The target was the nucleoid-associated protein GbCGDNIH1_0260.

Target sequence: MKNLAGLMKQASQMQAKMGEMQAKLETVEAEGSAGAGMVTVTLNGKGDLRRLHIDPKLADPAETEMLEDLIVAAHNDAKKKIETMAAEEMQKVTGGLNLPAGMKLPF

Starting nanobody, numbered sequentially along the chain: QVQLVESGGGLVQAGGSLRLSCAASGFTLSSYWVYWYRQAPGKEREWVAAISKSGSRTEYADSVKGRFTISRDNAKNTVYLQMNSLKPEDTAVYYCYVVKGTDYWGQGTQVTVSA

Computed backbone of the complex, before any changes:
Amino acid sequence: MKNLAGLMKQASQMQAKMGEMQAKLETVEAEGSAGAGMVTVTLNGKGDLRRLHIDPKLADPAETEMLEDLIVAAHNDAKKKIETMAAEEMQKVTGGLNLPAGMKLPF
Amino acid sequence: QVQLVESGGGLVQAGGSLRLSCAASGFTLSSYWVYWYRQAPGKEREWVAAISKSGSRTEYADSVKGRFTISRDNAKNTVYLQMNSLKPEDTAVYYCYVVKGTDYWGQGTQVTVSA
């Protein structure tokens, strides 16, 4: 019975730390860029688009294909950075847990 | 594997000309716009010229309009930058660039214009 109470305490502490991590991911941001800064994209830790900057040289309607390609590349750059940040935050949550063998976190 | 290789840089006197080449391997350039950028010492990399997939449309930065001409030979999978009436301000490493889901840059070729 005492081993079960210890597991329930760890689960409660994990739940609290996961809530804290989720809130922090909402506020952390990363910027990706393409074309040497002609397009930049800012995402938050949950992958939400927060800001987009486009060099005015790209605002020509005849340049939409170029702009589309640069936006995709800038987004992918920001996403890679956010994935690294999210993995680091997850490590902070899971690094103190004593999980049973084979058990995985829900995310 | 996408690879871009620039060539044709060198030392030239002001008023002179150079022709840069950008050869691509690992994909077909005719499916993409190709760009030239340059980076002078201590400055950020700046856009210079662009050419459409077919070559029917070209765009230039104001600082090079009328002096530089971008062109392509899709059969050779190569893009060119003809640089005429060169000025010392044109001294830079010149890069070709393609975007295909991510940035692809060549290694760069040095252009030095002496007074």

All structures and effects on binding were predicted computationally rather than measured.

Round 1 substituted R to I at position 57, in the binder's CDR2, where arginine lay against target A62 and formed a salt bridge with target E63. Predicted affinity decreased, and the starting design was kept. The variant could not be placed reliably on the target, so its contacts were unknown. A purely aliphatic side chain was probably a poor match for this acidic loop.

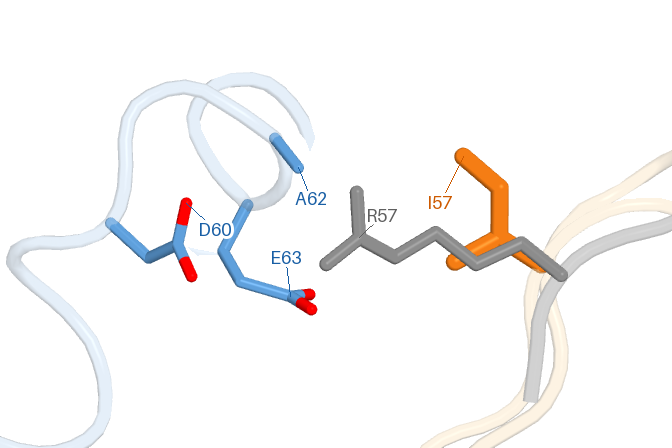
R to I at binder position 57 near target D60, A62 and E63, with the old side chain in gray, the new one in orange and target residues in blue. These views use one predicted model apiece and draw its polar contacts as dashes; the text follows the consensus of the predictions, so the two can differ.

In round 2, the substitution was K to R at position 53, a CDR2 site salt-bridged to target E65. Predicted affinity was essentially unchanged, and lysine stayed. Arginine rested against E65 and paired with both it and target D69, while binder W33 reached target E63. However, binder Y37 lost target M38 and binder E59 lost its packing against E63, which may have offset the gains.

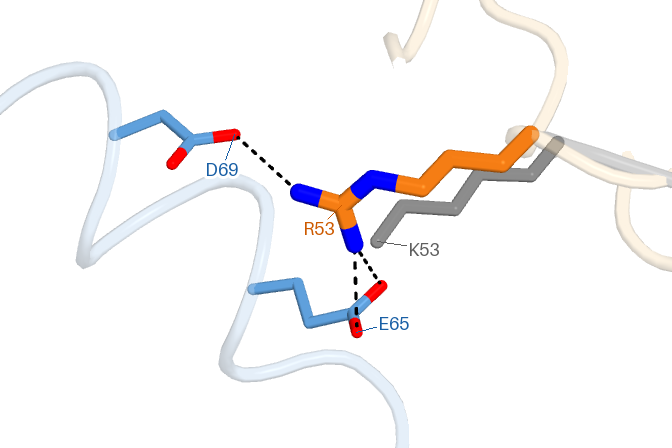
K to R at binder position 53, with target E65 and D69.

Round 3 tested R to Y at position 57, again removing the arginine that touched target A62 and E63. There was no appreciable change in predicted affinity, and the substitution was not adopted. Tyrosine made no persistent contact with the target. The salt bridge therefore appeared dispensable, and tyrosine's polar hydroxyl may have made it more acceptable here than isoleucine.

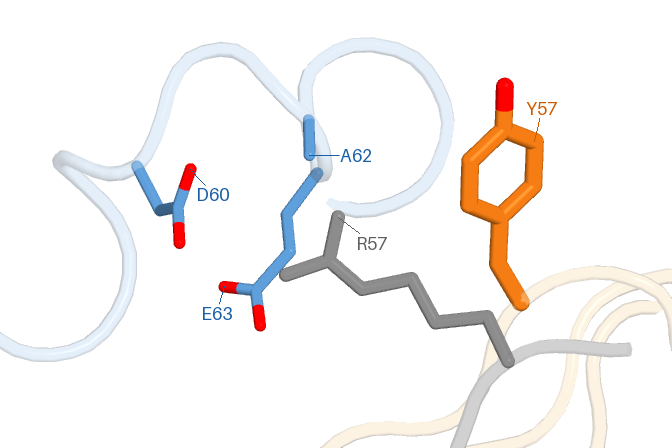
R to Y at binder position 57, with target D60, A62 and E63.

Round 4 introduced D to E at position 103, in CDR3, where aspartate sat against target A34 and hydrogen-bonded to the backbone of target G35. Predicted affinity increased, making this the best design so far. Glutamate kept both interactions, and binder A50 gained contact with target M66. The extra methylene may have let the binder settle more comfortably, although the nearly identical contacts did not establish a cause.

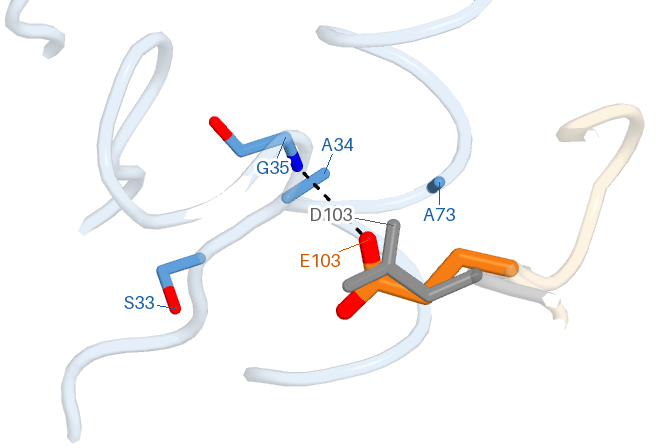
D to E at binder position 103, with target S33, A34, G35 and A73.

Round 5 changed E to G at position 103, removing the side chain beside target A34 and G35. This decreased predicted affinity, so glutamate was retained. Glycine only grazed target A73. Binder Y35, E59 and V99 gained contacts with target D69, M66 and A73, respectively, but binder W33 lost its hydrogen bond to target E65 and binder R57 left target A62. Losing the hold on the G35 backbone probably let the interface shift.

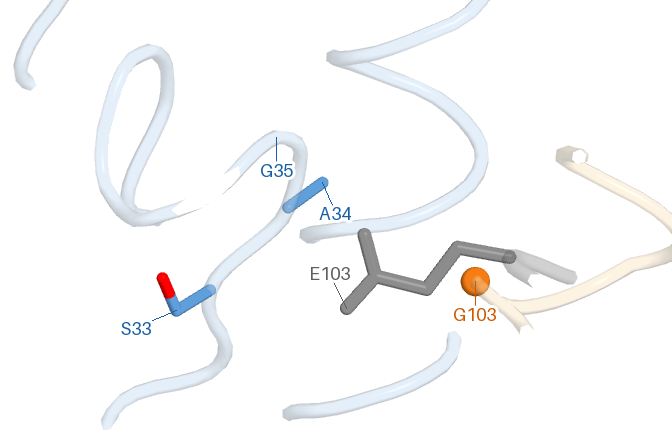
E to G at binder position 103, with target S33, A34 and G35.

The same glutamate, with its contacts to target A34 and G35, was replaced in round 6 by the substitution E to Y at position 103. A large decrease in predicted affinity followed, and the variant was dropped. No dependable binding arrangement emerged. A rigid aromatic ring presumably could not reproduce the way a carboxylate met the target backbone.

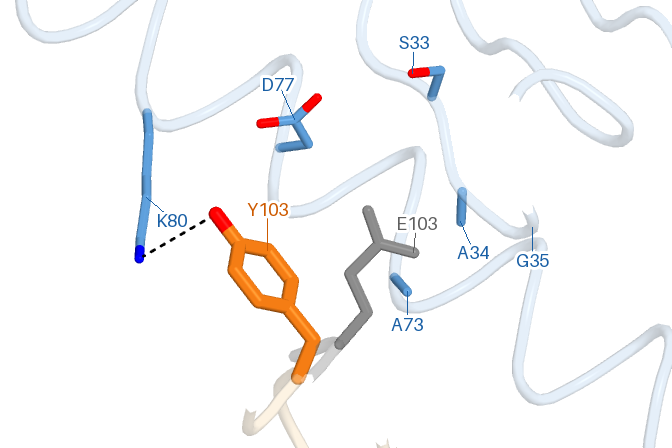
E to Y at binder position 103, with target S33, A34, G35, A73, D77 and K80.

Round 7 made the substitution Y to I at position 97, in CDR3. The tyrosine hydrogen-bonded to the backbone of target G35 and lay against that residue and target L70. Predicted affinity decreased relative to the best design so far, which was kept. Isoleucine had no lasting target contact. Binder Y35 and W47 gained target D69 and M66, respectively, but binder Y37 lost target M38, and binder R45 and W105 lost target A36. The short, β-branched side chain may have filled the space poorly, loosening the neighboring framework contacts.

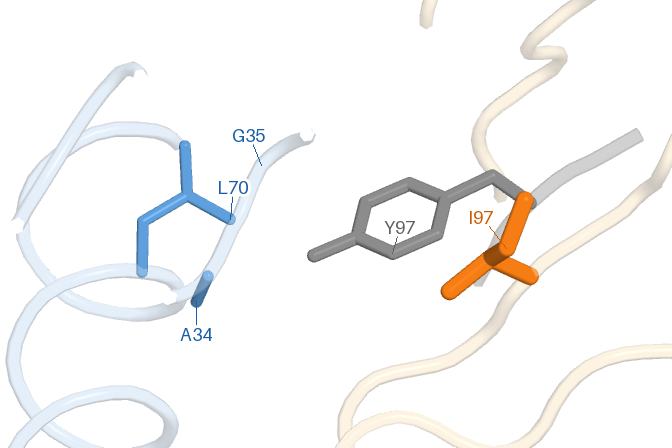
Y to I at binder position 97, with target A34, G35 and L70.

In round 8, E to A at position 103 shortened the residue that met target A34 and the G35 backbone. Predicted affinity decreased sharply, and glutamate again stayed. The modelled complex was too uncertain to interpret. Together with the glycine and tyrosine variants, this suggested a need for an acidic hydrogen-bond acceptor, though it did not explain why alanine fared worse than glycine.

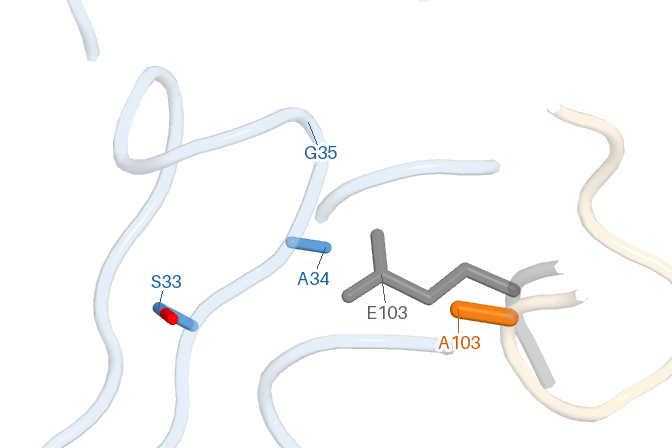
E to A at binder position 103, with target S33, A34 and G35.

Round 9 examined Y to L at position 97, replacing the ring that spanned target G35 and L70. Predicted affinity held about level, and tyrosine was retained. Leucine only brushed L70, while binder Y35 gained packing and a hydrogen bond with target D69, and binder Y37 reached target M66. Binder W33 and A50 lost M66, and binder W105 lost target A36. The tyrosine's hydrogen bond thus seemed replaceable, with side-chain shape perhaps separating leucine from isoleucine.

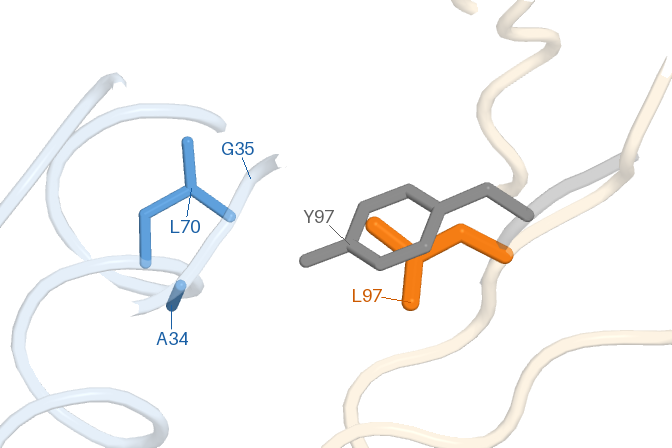
Y to L at binder position 97, with target A34, G35 and L70.

For round 10, the substitution was G to Y at position 101, a CDR3 residue whose backbone hydrogen-bonded to target N76. It made little difference to predicted affinity and was not carried forward. The hydrogen bond survived, but the ring added no contact. Binder V99 gained target L70, whereas binder W33 and A50 lost target M66 and binder W47 lost target M38. An interaction made through the backbone probably depended little on the side chain.

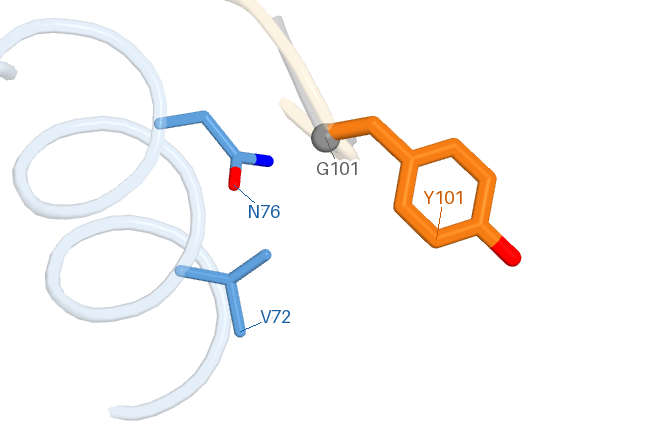
G to Y at binder position 101, with target V72 and N76.

Round 11 substituted Y to D at position 35, in CDR1, where the binder's ring lay against target M66. The result was a large decrease in predicted affinity, and tyrosine was kept. The variant had no well-defined position on the target. Aspartate probably both removed the nonpolar cover for M66 and brought a negative charge toward an already acidic helix.

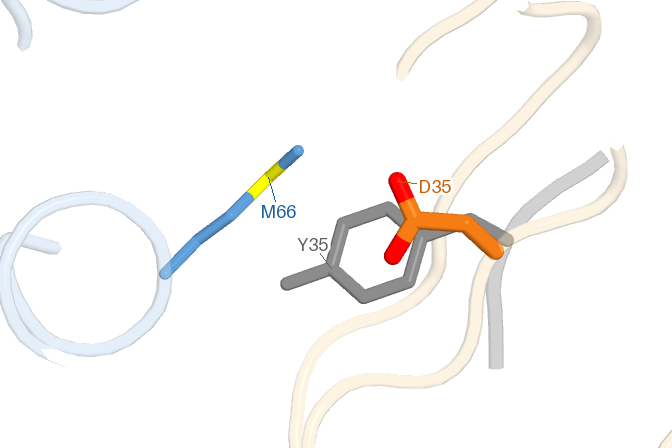
Y to D at binder position 35, with target M66.

In round 12, Y to W at position 97 enlarged the aromatic residue touching target G35 and L70. Predicted affinity decreased steeply, leaving the best design so far in place. No trustworthy complex was obtained. Since the smaller leucine had been tolerated, the indole was plausibly too bulky for the space between the target's loop and helix.

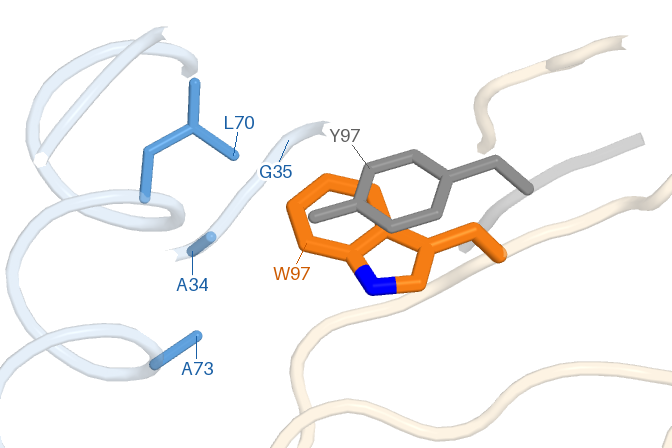
Y to W at binder position 97, with target A34, G35, L70 and A73.

Round 13 tested W to Y at position 33, in CDR1. The tryptophan hydrogen-bonded to target E65 and rested against both E65 and target M66. Predicted affinity remained about the same, and the substitution was set aside. Tyrosine preserved the packing and hydrogen-bonded to target E63 instead. One neutral aromatic donor apparently served as well as another among these glutamates.

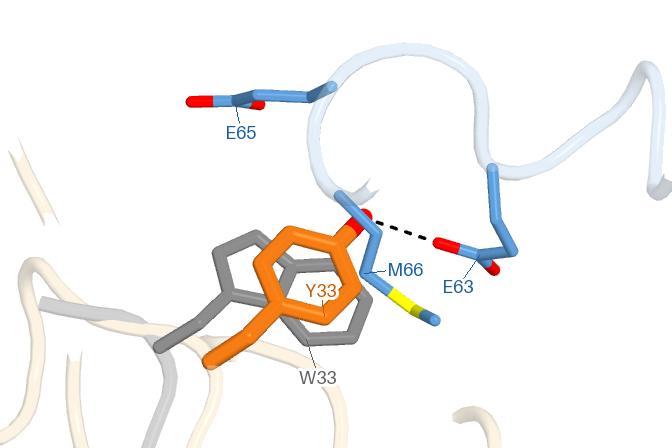
W to Y at binder position 33, with target E63, E65 and M66.

Round 14 introduced W to R at position 33, replacing the same tryptophan beside target E65 and M66. Predicted affinity increased greatly, and this variant became the best design so far. Arginine lay along E65, hydrogen-bonded to its backbone and formed salt bridges with target E68 and D69. Binder Y35 gained packing and a hydrogen bond with D69, and binder Y37 reached M66, while binder A50 lost M66 and binder R57 lost its packing against target A62. A long, positive side chain probably complemented the acidic helix in a way neither aromatic residue could.

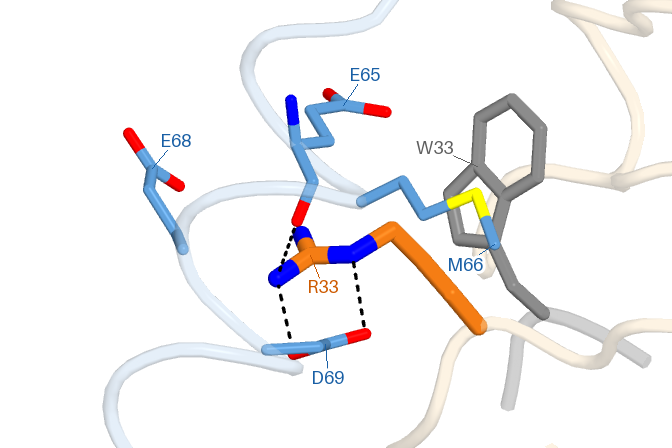
W to R at binder position 33, with target E65, M66, E68 and D69.

Round 15 changed V to N at position 99, in CDR3, where valine now sat against target D69 and A73. This caused a large decrease in predicted affinity, so valine was retained. The variant's placement on the target was unresolved. A polar amide was probably costly to bury where a compact hydrophobic side chain had fitted against the helix.

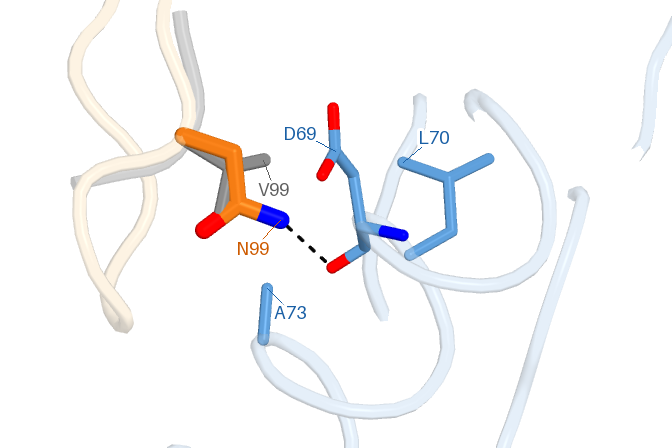
V to N at binder position 99, with target D69, L70 and A73.

In round 16, the substitution was R to L at position 57. In the best design so far, this arginine hydrogen-bonded to the backbone of target A62 and formed a salt bridge with target E65. Predicted affinity decreased, and arginine was kept. Leucine did not stay in contact with the target, and binder R33 exchanged its salt bridge to target E68 for one to E65. As with isoleucine, an aliphatic residue seemed ill-suited to this polar edge.

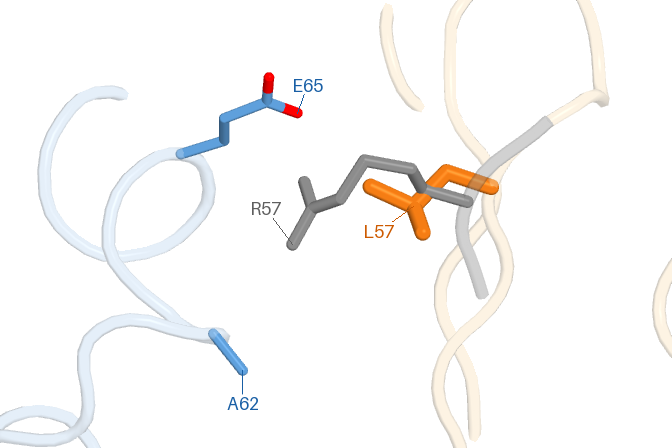
R to L at binder position 57, with target A62 and E65.

The best design overall came from round 14 and combined D to E at position 103 with W to R at position 33. Its predicted affinity was far higher than that of the starting nanobody, and its interface was modelled with moderate confidence.

Final sequence: QVQLVESGGGLVQAGGSLRLSCAASGFTLSSYRVYWYRQAPGKEREWVAAISKSGSRTEYADSVKGRFTISRDNAKNTVYLQMNSLKPEDTAVYYCYVVKGTEYWGQGTQVTVSA

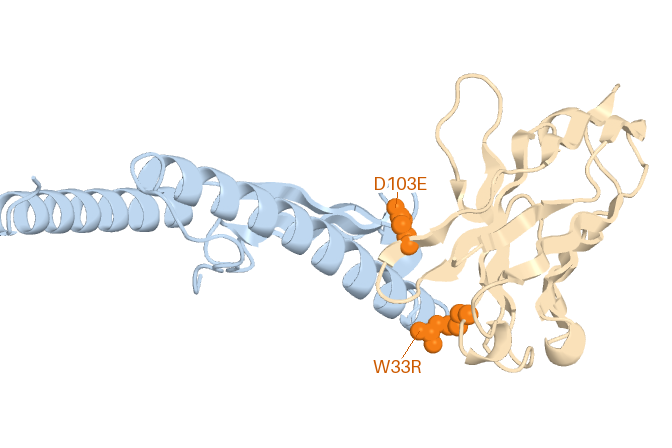
The final complex, with the target in pale blue, the binder in pale orange and side chains that differ from the start as orange spheres.

Overall, the predictions favored a binder that met the target's acidic helix with positive charge and held the backbone of its G35 loop. At the helix, arginine was preferred at binder position 33, where it reached target E68 and D69. Tyrosine at binder position 35 covered target M66 and hydrogen-bonded to D69, and a small hydrophobic valine at binder position 99 fitted against target D69 and A73. Arginine or tyrosine was acceptable at binder position 57, lysine or arginine at 53, and glycine or tyrosine at 101.

At the loop, the predictions favored an acidic residue at binder position 103, glutamate over aspartate, and tyrosine or leucine at 97. Binder framework residues Y37, R45, W47 and W105 completed the modelled interface around target G35, A36, M38 and M66, but were not varied. On the binder, the predictions argued against aspartate at 35, isoleucine or leucine at 57, isoleucine and especially tryptophan at 97, asparagine at 99, and glycine, alanine or tyrosine at 103.